Biochemist: A tyrosine sits among lysines on one helix of our target, the Swt1-like HEPN domain-containing protein from Anaerobacillus.

Target sequence: MNEKELEYMKSAYGMLYEIEVKLDRMIVANLTKKYGYTWLLQRYETKTALHTRISYFVRYPNTLPHFTEDQIKLLYKLPNIRNKIAHAVLIDESEYKQIEKCYRLVKRQPIRKRERKSLIS

Starting minibinder, 67 residues: NPAGISVEEAMEHLREAIERIERLLESSQREVDDADDGSDEGMVARLMIKSYRLALRDKRALLAELQ

Here is the predicted structure of the unmutated complex.
């Protein structure tokens, strides 16, 4: 892997890292507020797979910041790409662009969901 | 527990959510059935199915508690 390819892969991993950190922050902040910290500790592992983090946004759609079905599908393309990077497999331009798209999508979301008058899950 | 919503209203909202998720699960199952073996589309659809099953389990458990 030459120096340009290394910088490319480091950039991709950096975006994935920021996505995972922000998803984690969203989960922790909102589920703690709704259900309490003890509840969260019993159910949420900070060392969990990316696909498990994404699933929380389907499971708690009224508590966590909203992603549409199509946006969840986009996020679900990331676990395979993450695994390729973890095994030092060079990702193609399509995979890099997918990470960039997900990065912009996640970055513009607030950490905390706006309060609503009436919520169930 | 939100102010101004009855247990009966909460139960009805849960039933409606369960029905919506059941339809989404069926749609995702058709996507798995239609997808080529090993495709990204099939993998994503299987992850969607897993998420919907967890959501259904959680909502069905809550509905049972309210009854």
């Amino acid at each position: 892997m030459n120096e340009k390819e290394l910088e490319y892969m480091k950039s991709a991993y950096g975006m994935l890292y920021e996505i995972e950190v922000k998803l984690d922050r969203m989960i922790v902040a909102n589920l703690t507020k709704k259900y309490g910290y003890t509840w969260l500790l019993q159910r949420y592992e900070t060392k969990t797979a990316l696909h498990t983090r994404i699933s929380y946004f389907v499971r708690y759609p009224n508590t966590l910041p909203h992603f549409t079905e199509d946006q969840i599908k986009l996020l679900y393309k990331l676990p395979n790409i993450r695994n390729k990077i973890a095994h030092a497999v060079l990702i193609d331009e399509s995979e890099y662009k997918q990470i960039e798209k997900c990065y912009r999508l996640v970055k513009r979301q607030p950490i905390r969901k706006r309060e609503r008058k009436s919520l169930i899950s | 527990n939100p102010a101004g919503i009855s247990v009966e209203e909460a139960m009805e909202h849960l039933r409606e959510a369960i029905e919506r998720i059941e339809r989404l699960l069926e749609s995702s199952q058709r996507e798995v059935d239609d997808a080529d073996d090993g495709s990204d589309e099939g993998m994503v659809a299987r992850l969607m199915i897993k998420s919907y099953r967890l959501a259904l389990r959680d909502k069905r458990a809550l509905l049972a508690e309210l009854q």

How do they meet?

Structural biologist: Every structure and outcome here is computed, not measured. That tyrosine is target Y76, contacted by V44, L47, M48 and S51 on the binder's second helix. Binder E31 and D58 form salt bridges with target K73 and R59, respectively.

Biochemist: Is the M48L, K59H variant predicted to bind more tightly than the start?

Structural biologist: No, far less tightly. Binder M48 lies against target I72, K73 and Y76, while binder K59 only grazes target S121. The variant cannot be placed reliably. Branched leucine may fit worse than flexible methionine, but neither change is tested alone.

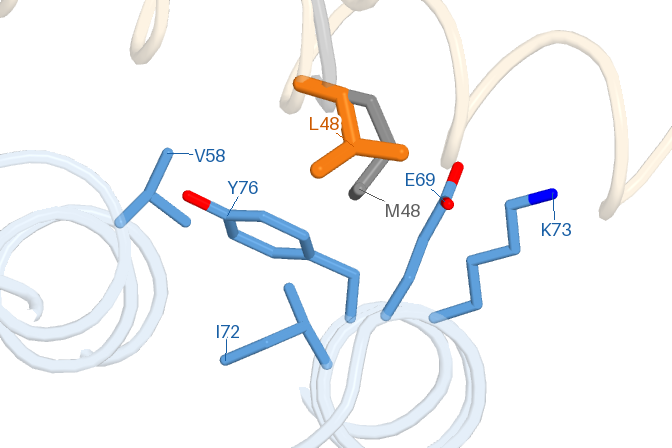
M48L near target I72, K73 and Y76, with the old side chain gray, the new one orange and target residues blue. Throughout, dashed lines are the polar contacts of just the one model drawn; the description keeps to bonds found in a majority of the models.

Biochemist: Does V44Q favour or disfavour binding?

Structural biologist: It strongly disfavours predicted binding. Binder V44 nestles against target K73, Y76 and K77, and with glutamine no dependable pose emerges. An aromatic ring and lysine stalks probably prefer a nonpolar neighbour to an amide.

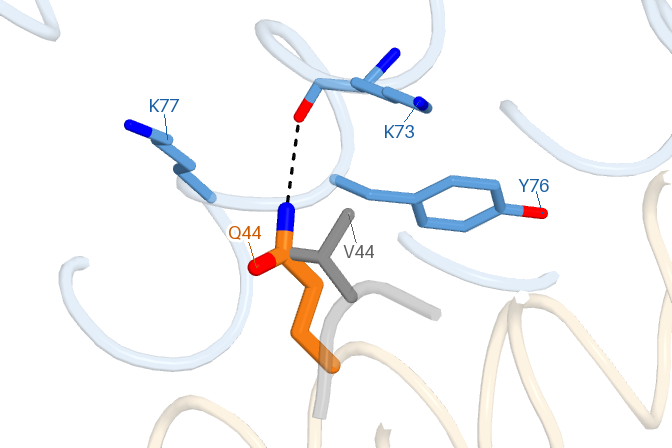
V44Q beside target K73, Y76 and K77.

Biochemist: Which way, if any, would H13Q move binding?

Structural biologist: Upward, in the prediction, so it becomes the running best. Histidine, on the binder's first helix, hardly reaches target I120. Glutamine rests against it and hydrogen-bonds to the backbone of target S118 and I120, while binder I5 gains contact with S118. A flexible amide seems well suited to this loop's exposed backbone.

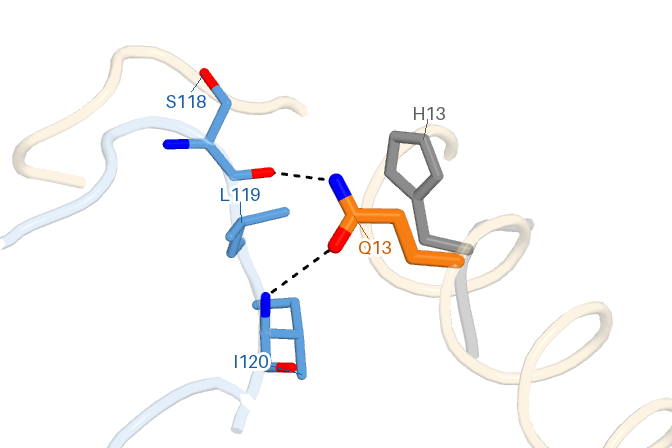
H13Q with target S118, L119 and I120.

Biochemist: Does L54Y bind more tightly than that running best?

Structural biologist: No, it is predicted to bind less tightly. Leucine and tyrosine at this binder position both lean on target R59, so the contacts don't explain the loss.

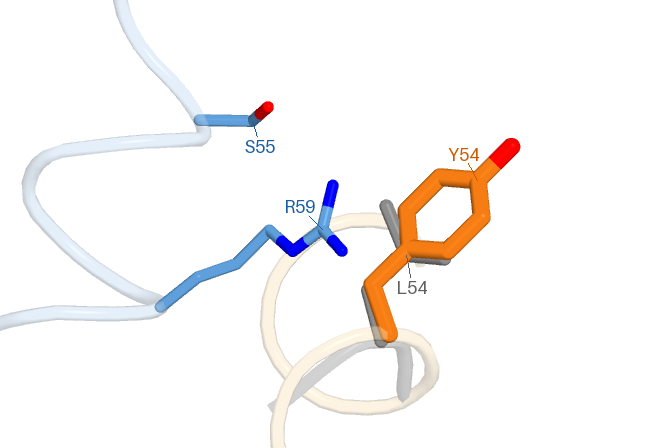
L54Y near target S55 and R59.

Biochemist: What is the effect of S51T with L54I?

Structural biologist: The pair disfavours modelled binding. Like serine, binder T51 touches target S55 and V58 and hydrogen-bonds to Y76, and binder I54 still meets target R59. Both new side chains branch close to the backbone, which may suit the helix less, but the contacts single out neither.

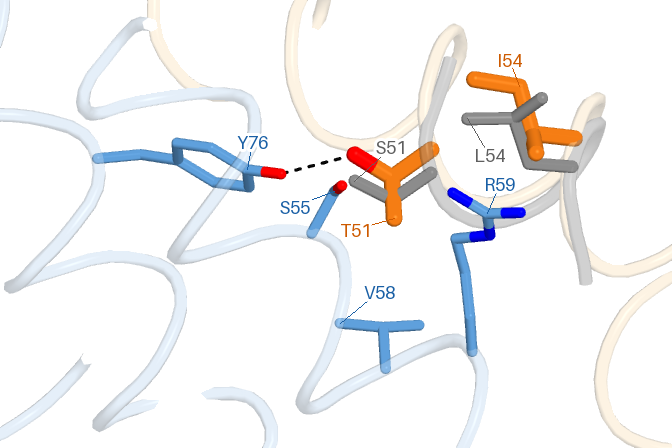
S51T and L54I among target S55, V58, R59 and Y76.

Biochemist: Where would E31R with D58N take binding?

Structural biologist: Sharply downward, by prediction, with no trustworthy pose. Binder E31 pairs with target K73, and binder D58 with target R59. Reversing one charge and neutralising the other presumably sacrifices those salt bridges, though I can't apportion the loss.

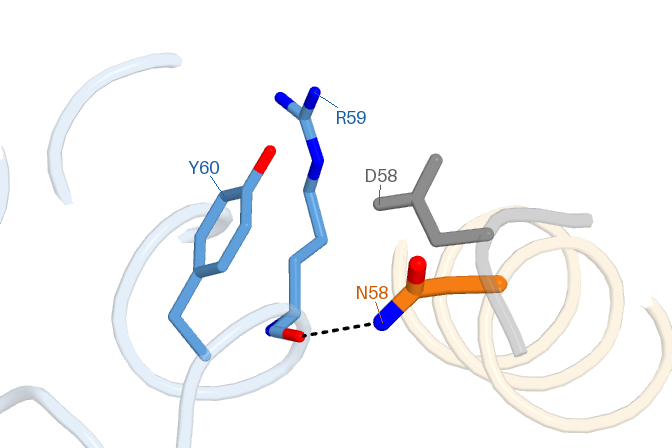
D58N near target R59 and Y60.

Biochemist: Does Q13K give a tighter binder?

Structural biologist: No, a weaker one is predicted. Lysine touches target L119 but gives up glutamine's backbone hydrogen bonds and contact with I120, and binder I5 leaves target S118. An amide can both donate and accept hydrogen bonds, whereas lysine only donates, which may matter here.

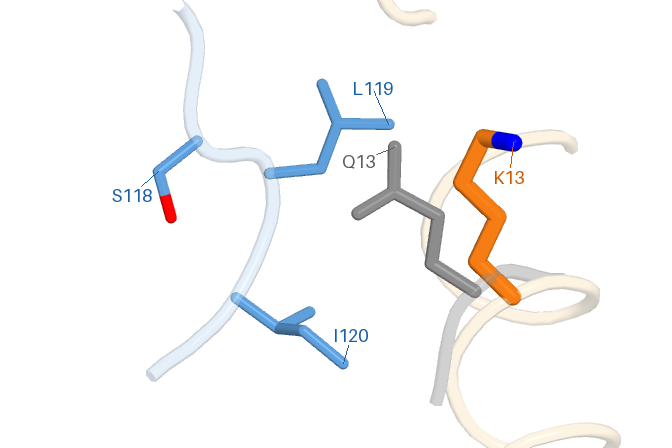
Q13K with target S118, L119 and I120.

Biochemist: Does S51Y help or hinder?

Structural biologist: It greatly hinders computed binding. Binder S51 tucks against target S55 and V58 while hydrogen-bonding to Y76. Tyrosine also has a hydroxyl, but on a large ring that probably finds no room, and the variant has no convincing placement.

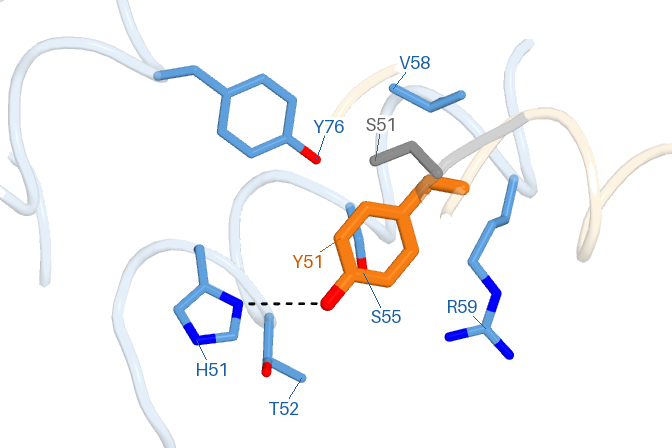
S51Y amid target H51, S55, V58 and Y76.

Biochemist: In what direction would S51F with Y52H shift binding?

Structural biologist: Far downward, as modelled, and the pose is uncertain. Phenylalanine again puts a ring at binder position 51, now without a hydroxyl for target Y76. Histidine shrinks binder Y52, which covers target V58. Either change could be responsible.

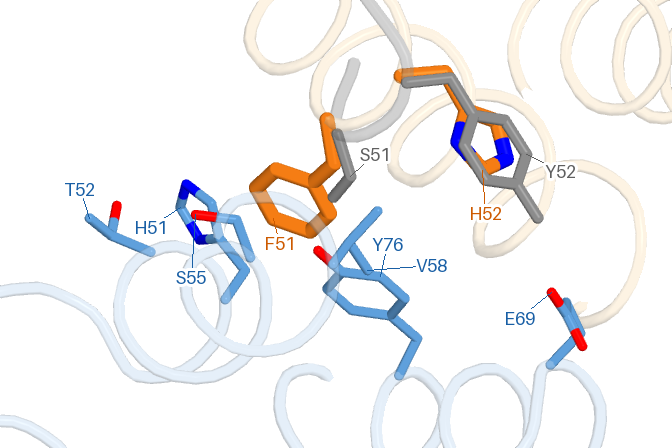
S51F and Y52H laid onto the earlier design's pose, near target S55, V58, E69 and Y76.

Biochemist: Is Y52N tighter than the running best?

Structural biologist: No, much weaker in the prediction, with no secure binding arrangement. A small polar amide likely cannot replace the binder tyrosine's broad contact with nonpolar target V58. Histidine may have a similar shortcoming.

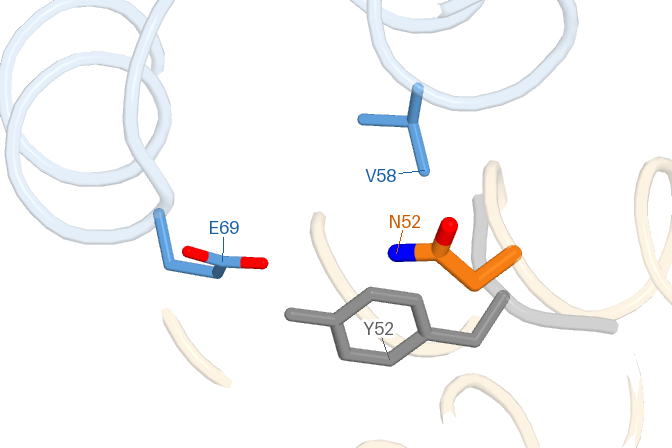
Y52N laid onto the earlier design's pose, beside target V58 and E69.

Biochemist: Do L24N and K59P together favour binding?

Structural biologist: They are predicted to disfavour it. Binder L24 rests on target E69, which asparagine only brushes. Binder K59 hydrogen-bonds to target S121 in the running best, while proline makes no lasting contact. Binder Y52 gains a hydrogen bond to target E69 and binder A55 meets target V58, but binder Q13 loses its backbone bonds and I5 its contact. Proline may distort the helix, though its effect isn't isolated.

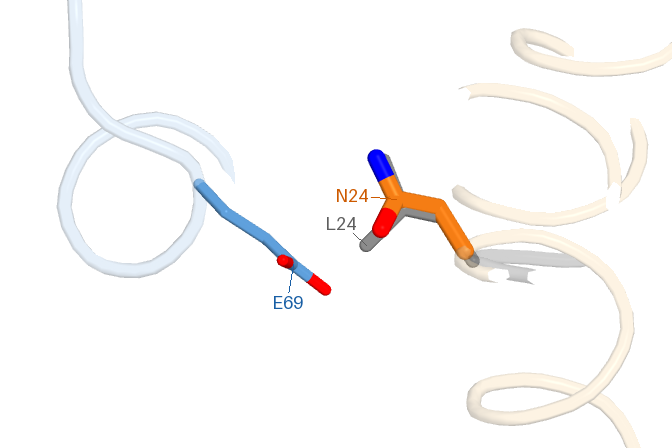
L24N next to target E69.

Biochemist: Which way would D40E with L47Y move binding?

Structural biologist: Predicted binding goes up, and this becomes the running best, with Q13 retained. Binder D40 scarcely meets target N80, whereas the longer glutamate lies along target K77 and forms a salt bridge with it, while binder V44 loses touch with that lysine. Binder Y47 keeps leucine's contacts with target H51 and Y76 and extends to P79. Both charge pairing and broader ring packing plausibly help, but the credit belongs to the pair.

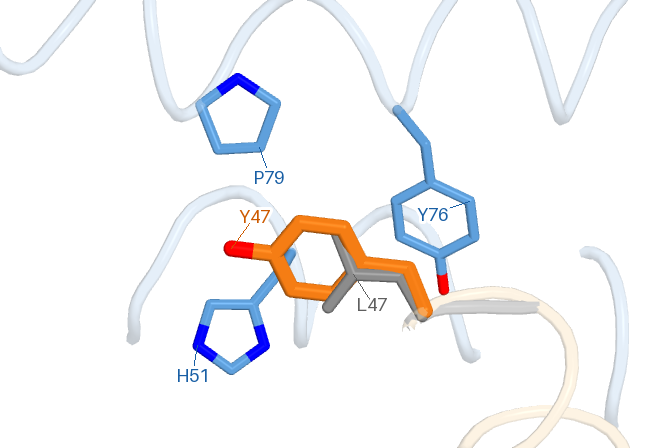
L47Y against target H51, Y76 and P79.

Biochemist: Does S51T alone tighten binding over this running best?

Structural biologist: No, it is expected to bind about as tightly, so serine stays. Threonine preserves the contacts with target S55 and V58 and the hydrogen bond to Y76. That points toward L54I as the liability in the earlier pair, although the surrounding design differs.

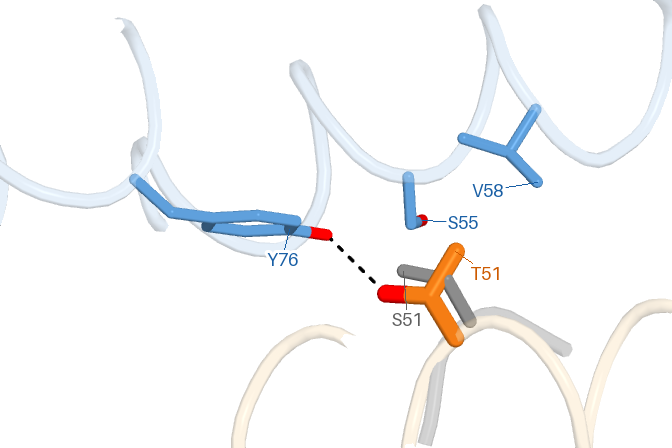
S51T with target S55, V58 and Y76.

Biochemist: Is V44T favourable or unfavourable?

Structural biologist: Highly unfavourable for predicted binding. Threonine keeps valine's contact with target K73 but loses Y76, and binder E40's salt bridge to target K77 disappears. It is nearly valine's shape, with a hydroxyl replacing a methyl. Taken with glutamine, this suggests that polarity suits the position poorly even without extra bulk.

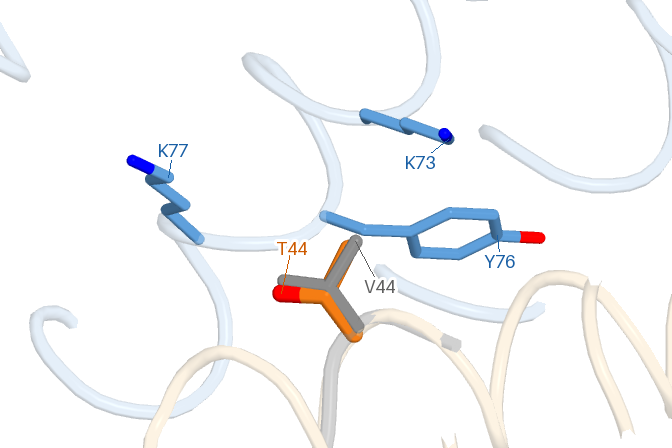
V44T beside target K73, Y76 and K77.

Biochemist: In what direction would D58E move binding?

Structural biologist: Essentially none; the prediction stays put and aspartate remains. Either acid forms the salt bridge with target R59, and with glutamate, binder V44 regains contact with target K77. Charge seems to matter more here than length.

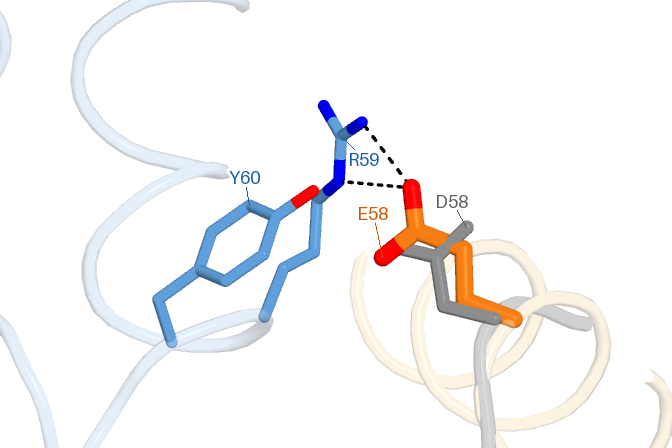
D58E near target R59 and Y60.

Biochemist: Does S51T with K59R bind more tightly?

Structural biologist: No, about equally in the model, so neither change is kept. Binder T51 again preserves serine's contacts. Arginine at binder position 59 trades lysine's hydrogen bond to target S121 for one to the backbone of target R59, and binder L62 loses contact with target I120. These shifts may roughly cancel.

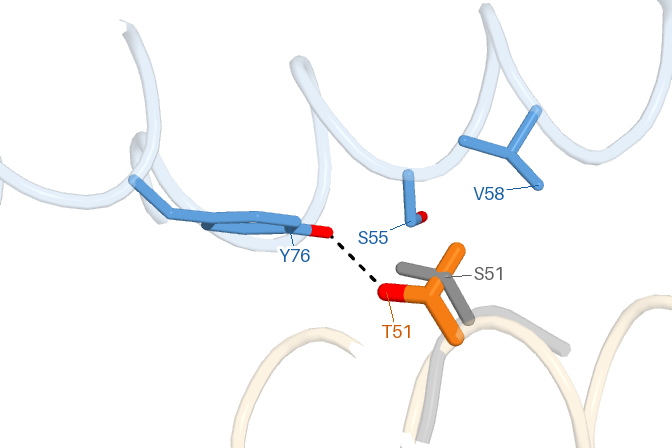
S51T near target S55, V58 and Y76.

Biochemist: Which design comes out best overall?

Structural biologist: The one carrying H13Q, D40E and L47Y. Its predicted binding is far better than the start's, and its interface is modelled with confidence.

Final sequence: NPAGISVEEAMEQLREAIERIERLLESSQREVDDADDGSEEGMVARYMIKSYRLALRDKRALLAELQ

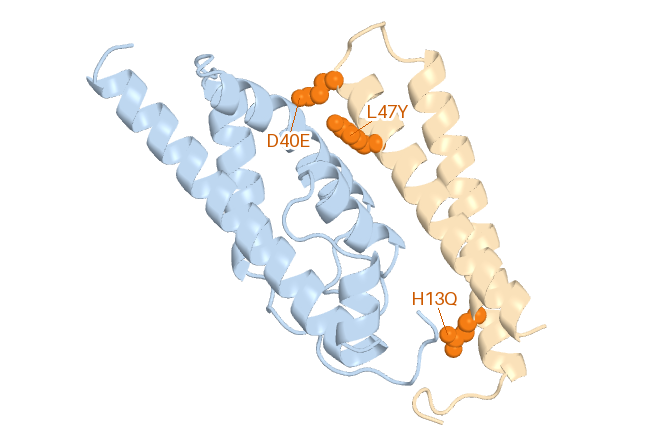
The whole final complex, with the target pale blue, the binder pale orange and side chains that differ from the start as orange spheres.

Biochemist: What does this target want from a binder?

Structural biologist: The predictions favour a helix packed around target Y76, with nonpolar valine at binder position 44 and a small hydroxyl side chain, serine or threonine, at 51. They favour binder Y52 over target V58, and binder L54 against target R59. Binder M48 and Y47 complete that surface, though the evidence for each comes from paired changes.

Around this core, the favoured design sets acids at binder positions 31, 40 and 58 opposite target K73, K77 and R59, respectively, and glutamine at 13 to hydrogen-bond with the target loop's backbone.

The predictions argue against polar side chains at binder position 44, rings at 51, asparagine at 52, tyrosine and probably isoleucine at 54, and lysine at 13. Less certainly, they warn against losing the acids at 31 and 58 or putting proline into the binding helix.